The target is protein ApaG, with the sequence: MKNNIEIKIKVTYLESQSDIYANQYIYTYTITITNRGNVGVQLLTRHWRIKDETGHTEDVIGKGVIGQQPHLSPKESFQYSSGSIIKTQTGSMKGSYGMINDRGERFNVKIPEFILSKPYTLH

The starting nanobody, numbered sequentially along its chain, is: QVQLVESGGGLVQPGGSLRLSCAASGFTLKNYFMNWVRQPPGKGLEWVSGILDSGDYRTYADSVEGRFTIIRDNDKKMVYLQMTSLKTEDTAVYYCAREELPGLSPRDHGADVEGQGTQVTVSS

Predicted structure:
């Protein structure tokens, strides 16, 4: 099995779009998916678990990302942005991408938990 | 019935300009992250740009930064892609797509929606 998928994530707090008095904290994330393996792959599904400070979780399961199921040849990358709204100042996300390689083998790419935090949480 | 219909593609010379339109129906546009993606001939999909209604948050792929502008008109239920300084490598079918935002978008239990696409050809 020669699948090797690299995931990079950049999180941004959208202060001007958030309403802290209504407990609406808006985060965007830019994800770069790179095929470091030697076989082509196609992204088929996504699964996100979003968690807030209270322990409330929300699962998002869907086909593709941003309405697409990109195919990545070796060394190719696909970058996209999306977002989440949580009811607490901080939270986290984790998830996976379901993929298939050009040999017809299905596999999941785990996305390690990353933190949603506004930059000015100190007194 | 959720639907996205792209239009405005065509043949244009390098250095030229073109404005793509995406007509949305069946949902409240402002509650979604709206995107443009493209598929060049014989190549994989490439994300181009995205826009979130609140505060006009806009993001672009490096390859189009400074040349393309994404625009949203929630009242007319339209998303636009204003393209300038076009290059032959911008030749592609362009698709409008929406992405659900957890915590804002209504849960619809379906996959994200994509349109039929509009062809842009940049050629001398």
């Amino acid at each position: 099995m020669k699948n090797n998928i690299e995931i990079k994530i950049k999180v941004t707090y959208l202060e001007s779009q958030s309403d802290i008095y209504a407990n609406q904290y808006i985060y965007t994330y830019t994800i770069t998916i790179t095929n470091r393996g030697n076989v082509g792959v196609q992204l088929l599904t996504r699964h996100w678990r979003i968690k807030d400070e209270t322990g409330h979780t929300e699962d998002v399961i869907g086909k593709g990302v941003i309405g697409q199921q990109p195919h990545l040849s070796p060394k190719e990358s696909f970058q996209y942005s999306s977002g989440s709204i949580i009811k607490t100042q901080t939270g986290s996300m984790k998830g996976s991408y379901g993929m298939i390689n050009d040999r017809g083998e299905r596999f999941n790419v785990k996305i390690p938990e990353f933190i949603l935090s506004k930059p000015y949480t100190l007194h | 019935q959720v639907q996205l219909v792209e239009s405005g593609g065509g043949l244009v010379q390098p250095g030229g300009s073109l404005r793509l339109s995406c007509a949305a129906s069946g949902f409240t546009l402002k509650n979604y992250f709206m995107n443009w993606v493209r598929q060049p001939p014989g190549k994989g999909l490439e994300w181009v740009s995205g826009i979130l209604d609140s505060g006009d948050y806009r993001t672009y792929a490096d390859s189009v930064e400074g040349r393309f502008t994404i625009i949203r008109d929630n009242d007319k239920k339209m998303v636009y892609l204003q393209m300038t300084s076009l290059k032959t490598e911008d030749t592609a079918v362009y698709y409008c797509a929406r992405e659900e935002l957890p915590g804002l978008s209504p849960r619809d239990h379906g996959a994200d929606v994509e349109g039929q696409g509009t062809q842009v050809t940049v050629s001398s």

Structures are computed rather than measured, as is every gain or loss in binding.

The first mutant carries Gly55→Asp + Pro102→Phe + Leu104→Ile, and its predicted binding is reduced. It adds a charge to the nanobody's second complementarity-determining region (CDR2) and reshapes two hydrophobic side chains in the third (CDR3). Neither it nor the starting design can be placed reliably on ApaG, so contacts cannot explain the difference. The starting design remains the parent sequence, the best so far and the basis for the next mutant.

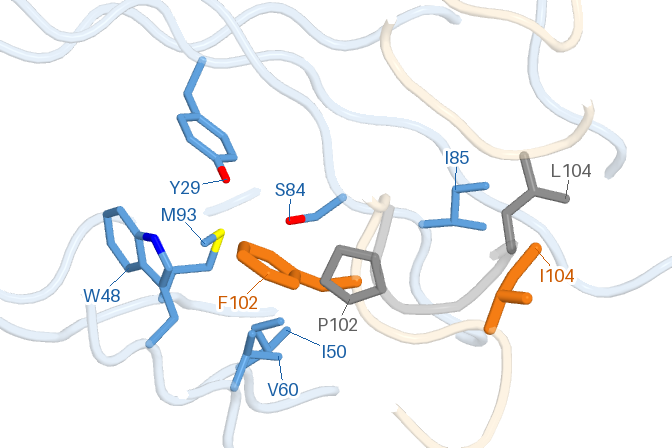
Pro102→Phe + Leu104→Ile near target Ile50, Val60 and Ile85, with old side chains gray, new ones orange and target residues blue. The close-ups each come from a single predicted structure, whose polar contacts are dashed; the text counts only contacts that most of the models share.

Glu100→Pro + Ser105→Glu, both in CDR3, is expected to help. The nanobody now takes a defined position, in which Pro100 lightly brushes target Arg46, Ser82 and Gly83, while Glu105 has no lasting contact. Proline restricts the backbone, so the benefit may come from loop shape, although the two substitutions cannot be separated here. Both enter the parent sequence.

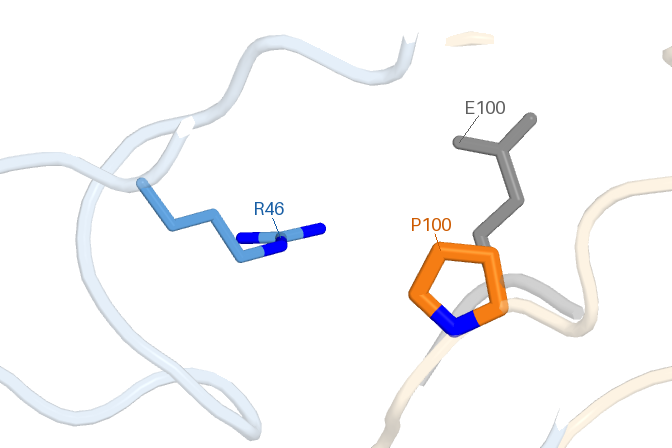
Glu100→Pro beside target Arg46.

With Pro100→Glu + Glu105→Ser + Asp108→Gly, predicted affinity decreases. Two of these substitutions undo the previous step, and the nanobody's placement becomes uncertain again. Its Glu105 and Asp108 have no steady partner in the parent and Pro100 only grazes the target, so a more flexible CDR3 is a plausible cause. The parent sequence stands.

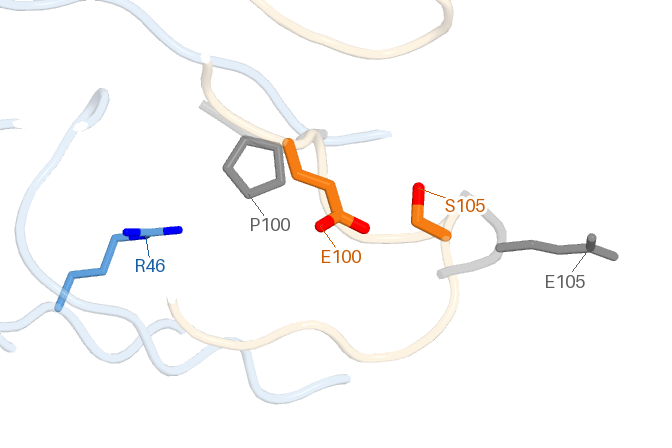
Pro100→Glu + Glu105→Ser, shown with target Arg46.

Tyr57→Trp + Gly103→Glu is computed to be strongly unfavorable. In the parent, Tyr57 of CDR2 lies against target Leu14 and Thr28, and the backbone of Gly103 hydrogen-bonds to target Glu58. The mutant has no dependable binding mode. A glutamate so near the target's Glu58 could be repelled, and tryptophan may be too broad for the tyrosine's place. Neither is kept.

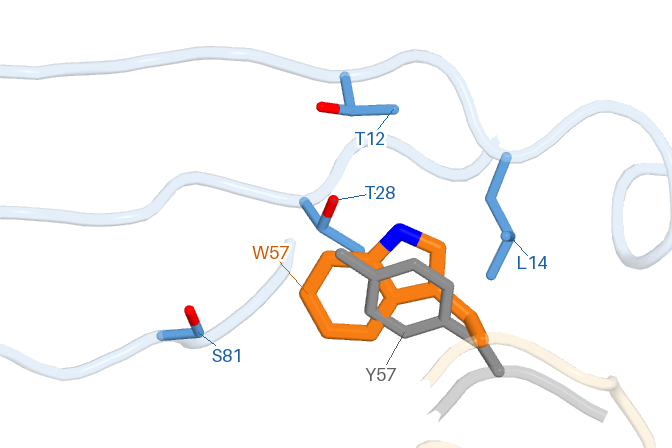
Tyr57→Trp near target Thr12, Leu14, Thr28 and Ser81.

Predicted binding is greatly reduced by Tyr57→Ile + Pro100→Val + Gly103→Asp. The nanobody gives up the aromatic ring that covers target Leu14 and Thr28, loses the proline's constraint, and again carries an acid at the position facing target Glu58. Any of these might explain why it no longer settles on ApaG, and the parent sequence is retained.

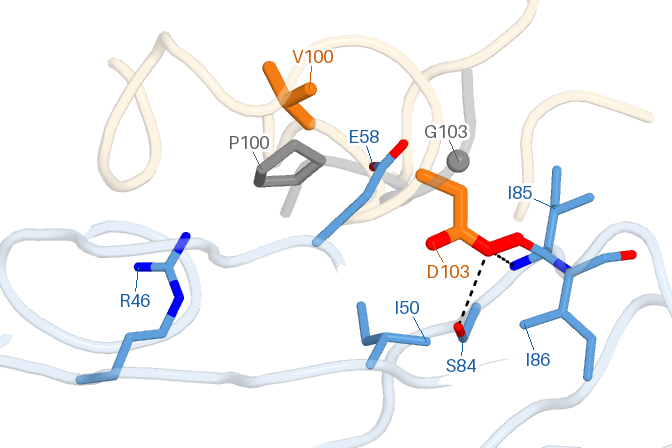
Pro100→Val + Gly103→Asp with target Arg46, Ile50, Glu58 and Ile85.

Tyr57→Phe + Pro100→Glu + Glu105→Ser is expected to hurt considerably. Phenylalanine keeps the ring that meets target Leu14 and Thr28 and lacks only the hydroxyl. However, the other two substitutions restore the starting CDR3, which could by itself account for the uncertain placement. The mutant is discarded, having revealed little about the hydroxyl.

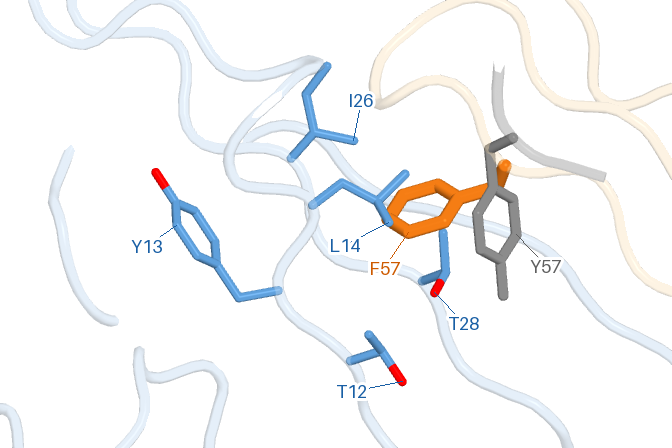
Tyr57→Phe, laid onto the parent's pose, near target Leu14, Ile26 and Thr28.

For Leu52→Phe + Ser54→Gly + Gly103→Arg, predicted affinity decreases sharply. The parent's Leu52 just reaches target Leu14 and Ile26, and its Ser54 hydrogen-bonds to target Gln17. Glycine removes that serine's hydroxyl, while arginine puts a long side chain where the CDR3 backbone approaches target Glu58. No reliable complex emerges despite the complementary charge, which hints that room matters at position 103. None of the three is adopted.

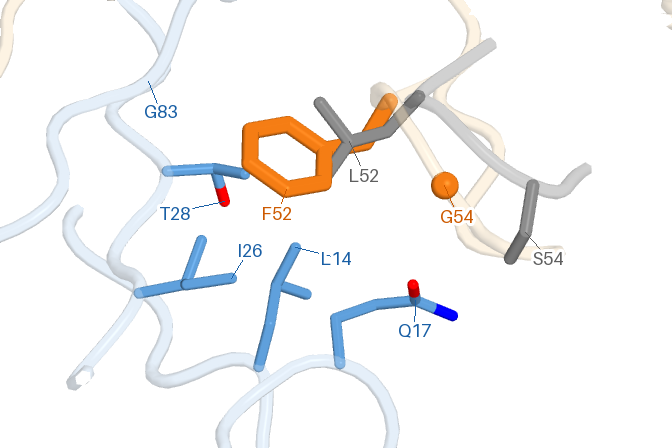
Leu52→Phe + Ser54→Gly near target Leu14, Gln17 and Ile26.

The combination Ser54→Thr + Pro100→Arg + Ala111→Met is computed to be unfavorable. Threonine retains a hydroxyl that could in principle reach target Gln17, and the parent's Ala111 has no stable contact to lose. Arginine, by contrast, replaces the rigid proline with a positive charge near target Arg46. That is a reasonable suspect, but the mutant's position is too uncertain to confirm it, and the parent sequence stays.

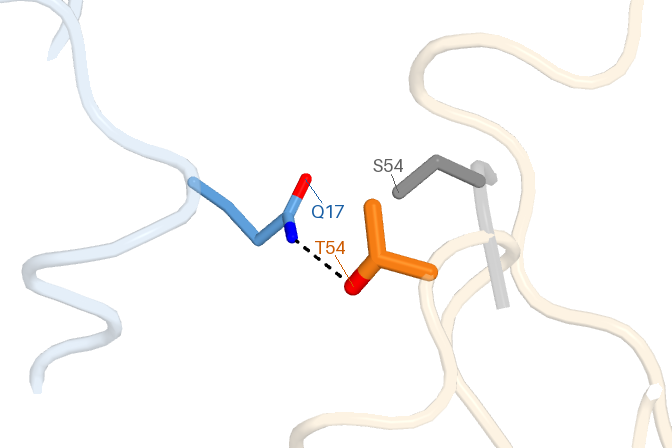
Ser54→Thr beside target Gln17.

Glu99→Phe + Pro102→Tyr + Val113→Thr greatly reduces predicted binding. In the parent, Glu99 forms a salt bridge with target Arg46, hydrogen-bonds to the backbone of target Ile66, and rests against that residue and target Ser82. The nanobody's Pro102 sits on target Ile50 and Val60 and shares a backbone hydrogen bond with target Ile85, whereas Val113 only skims target Gly67. Phenylalanine cannot supply the acid's polar bonds, and tyrosine may overfill the proline's site. The mutant lacks a defined pose and is set aside.

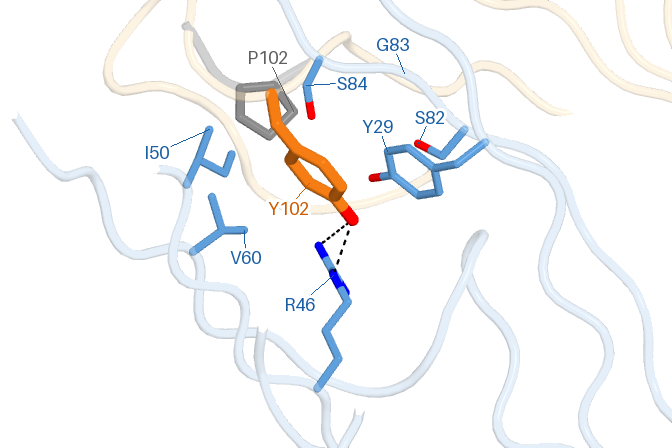
Pro102→Tyr among target Tyr29, Ile50, Val60 and Ser84.

With Leu52→Phe + Asp56→Gly + Leu101→Ile, predicted affinity increases. Phe52 lies firmly against target Leu14 and Ile26, which leucine hardly reaches, and Ile101 contacts target Ser84 and Ile85 where Leu101 meets Gly83. The nanobody's Tyr57 also gains a hydrogen bond to target Thr28, and Pro102 a contact with target Ser84. Meanwhile, positions 54 and 56 both lose their hydrogen bonds to target Gln17. Better hydrophobic packing appears to outweigh these polar losses, though no single substitution can be credited. All three join the parent sequence.

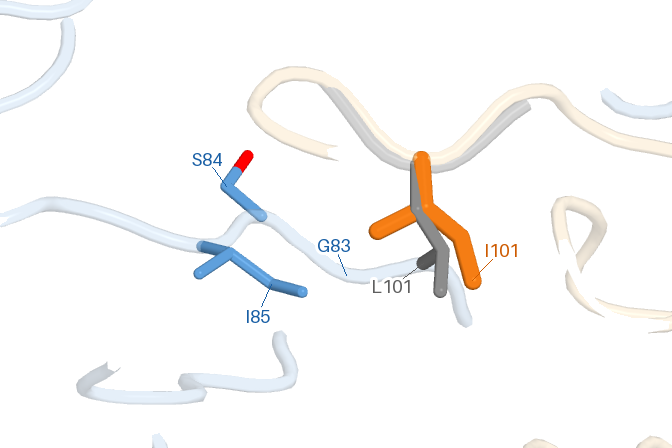
Leu101→Ile alongside target Gly83, Ser84 and Ile85.

Ile101→Leu + Glu105→Ser is expected to hurt. Leucine still touches target Ile85 but not Ser84, suggesting that the β-branched isoleucine fits this strand better. Position 105 has no persistent contact with either side chain, although an indirect effect of its charge remains possible. The parent sequence keeps Ile101 and Glu105.

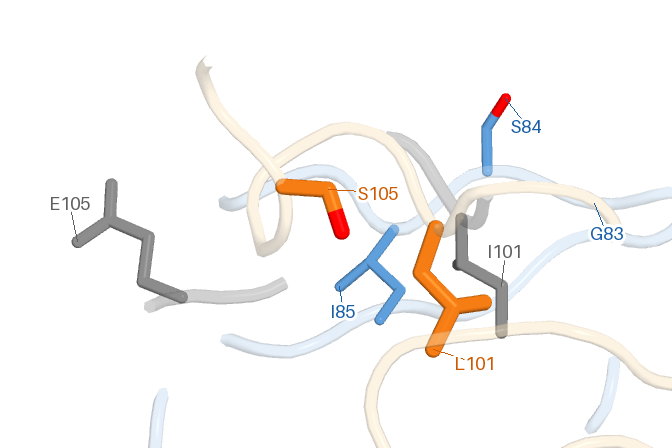
Ile101→Leu + Glu105→Ser, shown with target Gly83, Ser84 and Ile85.

Phe33→Arg + Phe52→Leu + Glu99→Gly brings a large decrease in predicted affinity. The parent's Phe33, in CDR1, covers target Ser81, Ser82 and Gly83, small residues that let a flat ring approach the strand. Arginine probably suits this surface less well, while the other substitutions remove the ring on target Leu14 and Ile26 and the acid paired with target Arg46. With three contact sites altered at once, the mutant finds no clear orientation and is dropped.

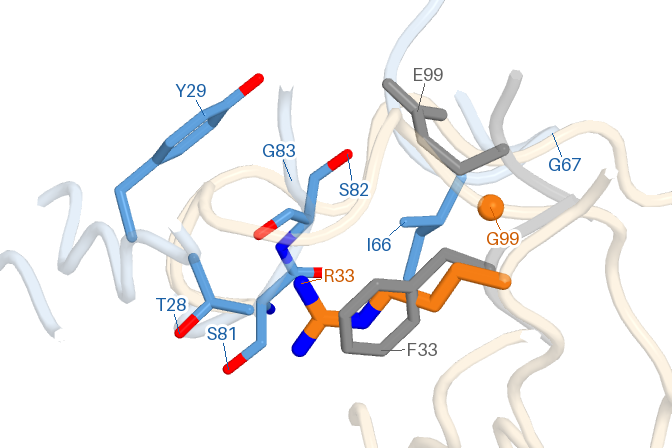
Phe33→Arg + Glu99→Gly, laid onto the parent's pose, near target Ile66, Ser81, Ser82 and Gly83.

Predicted binding is reduced in the mutant Phe33→His + Pro102→Gln + Asp112→Gln. Histidine offers a smaller, more polar ring to the target strand from Ser81 to Gly83, and glutamine brings an amide to the site where proline meets target Ile50 and Val60. The parent's Asp112 only brushes target Lys63. Loss of nonpolar contact is a likely explanation, but the mutant cannot be placed with confidence. The parent sequence is unchanged.

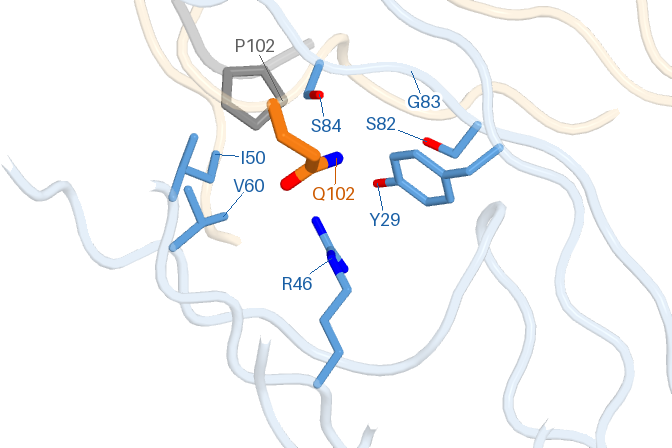
Pro102→Gln among target Tyr29, Ile50, Val60 and Ser84.

Ser54→Thr + Thr59→His + Ala111→Glu is computed to be strongly favorable. His59, at the end of CDR2, presses against target Ser81, which threonine scarcely touches, while positions 54 and 111 have no steady contact before or after. The whole nanobody also shifts. Its Phe33 leaves target Ser81 and Ser82 for Ile85, its framework Val37 moves from target Gln68 to Gly67, and the backbone of its Leu45 gains a hydrogen bond to target Gln68. The gain may owe as much to this new seating as to the histidine, and all three substitutions pass into the parent sequence.

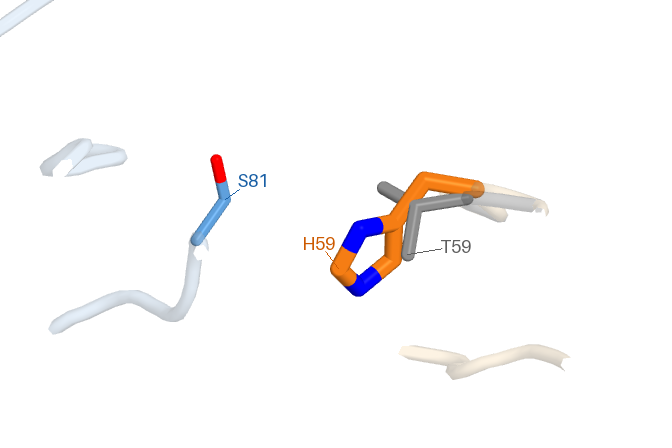
Thr59→His beside target Ser81, with the earlier binder laid onto the mutant's pose.

Phe33→Trp + Asn35→Arg + Ile101→Thr is expected to hurt severely. In the parent, Phe33 and Ile101 both lean on target Ile85, Phe33 also covers target Gly83, and Asn35 just meets target Ile66. Tryptophan and arginine may crowd this region, while threonine offers less hydrophobic surface than isoleucine. No trustworthy pose remains, and the mutant is not carried forward.

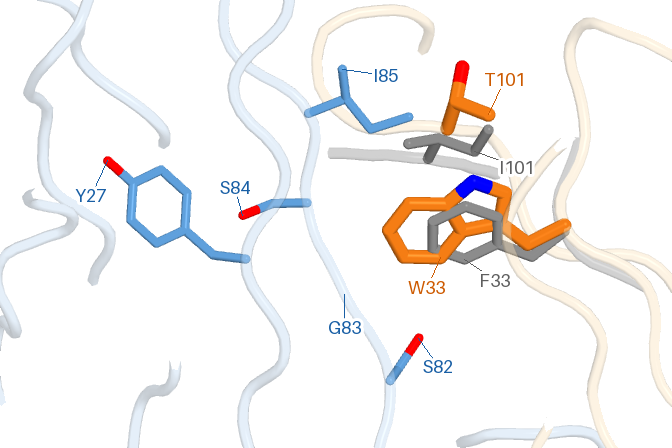
Phe33→Trp + Ile101→Thr, laid onto the parent's pose, near target Gly83, Ser84 and Ile85.

Predicted affinity decreases markedly with Asn35→Ser + Arg107→Trp + Gly110→Ala. Nanobody position 35 trades a faint contact with target Ile66 for one with Ser81, position 110 loses its light touch on target Ile61 and Gly62, and position 107 has no lasting partner in either form. The pose also shifts: Phe33 returns from target Ile85 to Ser81 and Ser82, Val37 leaves target Gly67, and Leu45 rests against target Gln68 without its hydrogen bond. This apparent reversal of the new seating may explain the loss. The parent sequence is kept.

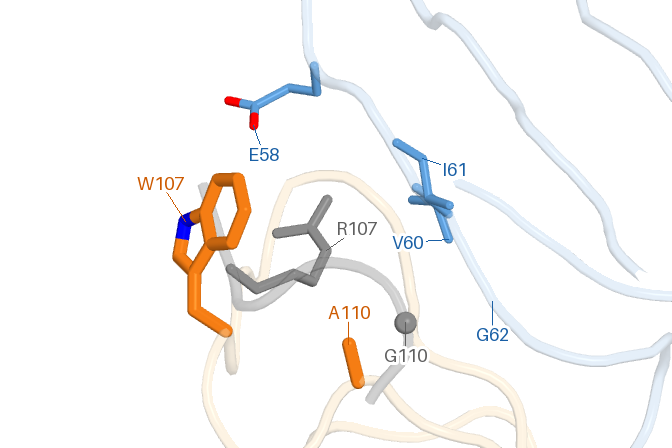
Arg107→Trp + Gly110→Ala with target Glu58, Val60, Ile61 and Gly62.

Tyr57→Arg + Gly103→Phe + Asp112→Ile is computed to be highly unfavorable. In the parent's present orientation, Asp112 forms a salt bridge with target Arg46, lies against target Gly62 and hydrogen-bonds to the backbone of target Lys63. An isoleucine side chain can make neither polar bond. Arginine removes the ring from target Leu14 and Thr28, and phenylalanine adds bulk where Gly103 passes close to target Ile50, Glu58, Ile85 and Ile86. Each could contribute to the loss of a defined complex, and none is retained.

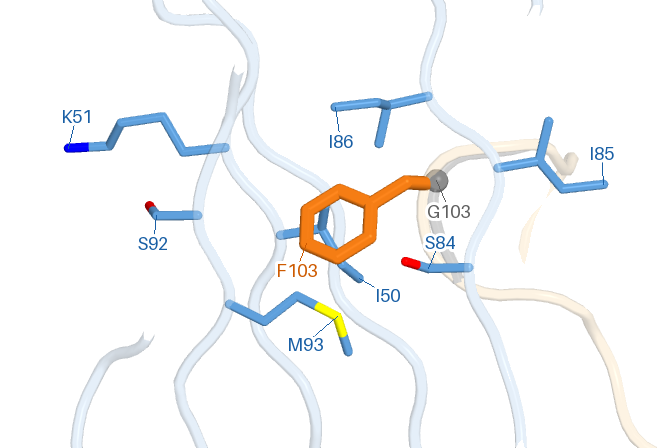
Gly103→Phe, laid onto the parent's pose, near target Ile50, Ile85, Ile86 and Met93.

For Gly56→His + Pro102→Val + Glu111→Gln, predicted binding is much reduced. The backbone hydrogen bond from Gly56 to target Gln17 gives way to a glancing histidine contact, and position 111 still has no steady partner. Val102 keeps the proline's contacts with target Ile50, Ser84, Ile85 and Met93, even adding target Val60 and a backbone hydrogen bond with target Gly83. Yet the nanobody shifts, separating Phe33 from target Ile85 and Val37 from target Gly67, and breaking the bond from Leu45 to target Gln68. Local gains seem unable to offset the altered seating, so the parent sequence stands.

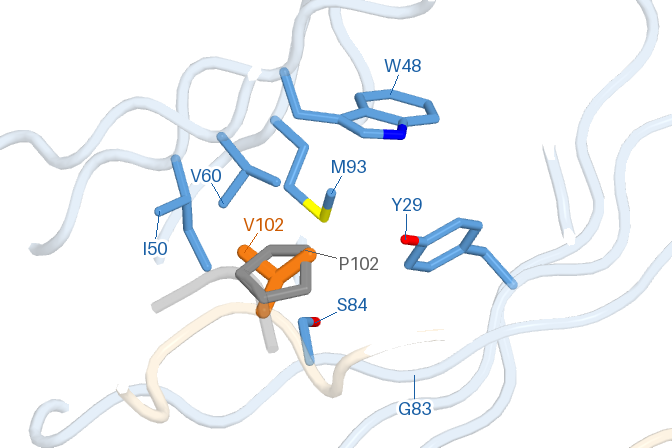
Pro102→Val among target Ile50, Val60, Gly83, Ser84 and Met93.

The best design overall carries Leu52→Phe + Ser54→Thr + Asp56→Gly + Thr59→His + Glu100→Pro + Leu101→Ile + Ser105→Glu + Ala111→Glu. Its predicted binding is greatly improved over the start, and its interface is modelled with confidence. Its sequence is: QVQLVESGGGLVQPGGSLRLSCAASGFTLKNYFMNWVRQPPGKGLEWVSGIFDTGGYRHYADSVEGRFTIIRDNDKKMVYLQMTSLKTEDTAVYYCAREPIPGLEPRDHGEDVEGQGTQVTVSS

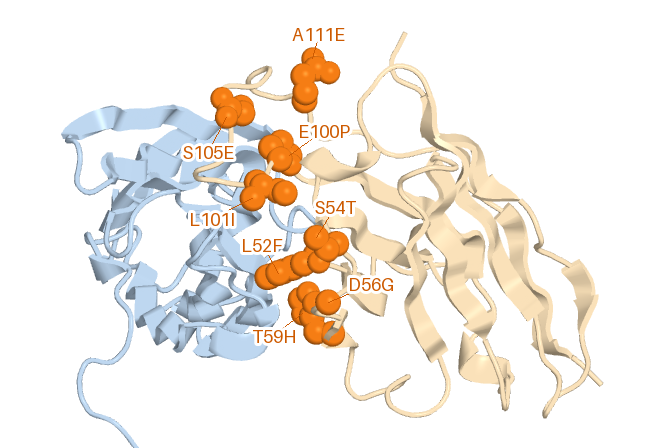
The final complex, with ApaG pale blue, the nanobody pale orange and side chains that differ from the start as orange spheres.

Against ApaG, the predictions favor a binder that covers the target's strands with closely fitting, mostly nonpolar side chains. Aromatic rings at nanobody positions 52 and 57 suit the patch formed by target Leu14, Ile26 and Thr28, with His59 nearby on target Ser81. Phe33, Ile101 and Leu104 gather around target Ile85, and the compact Pro102 pairs with that residue's backbone while resting on target Ile50 and Met93. In the framework, Val37 and Trp47 cover the target loop from Ile66 to Gln68. Polar bonds complete the interface: Asp112 to target Arg46 and Lys63, Glu99 to target Ser82, and the backbones of Gly56 and Leu45 to target Gln17 and Gln68, respectively. Pro100 and Gly103 appear worth keeping, probably for the shape and close approach of CDR3.

The predictions disfavor mutants that put a charged or bulky side chain at nanobody position 103, replace Phe33, Tyr57, Pro100 or Pro102, remove the acids at 99 and 112, or draw the binder away from target Ile85 and Gly67. Because every mutant combines substitutions, these preferences are inferences about individual positions, and they favor preserving the overall seating above adding contacts at any one site.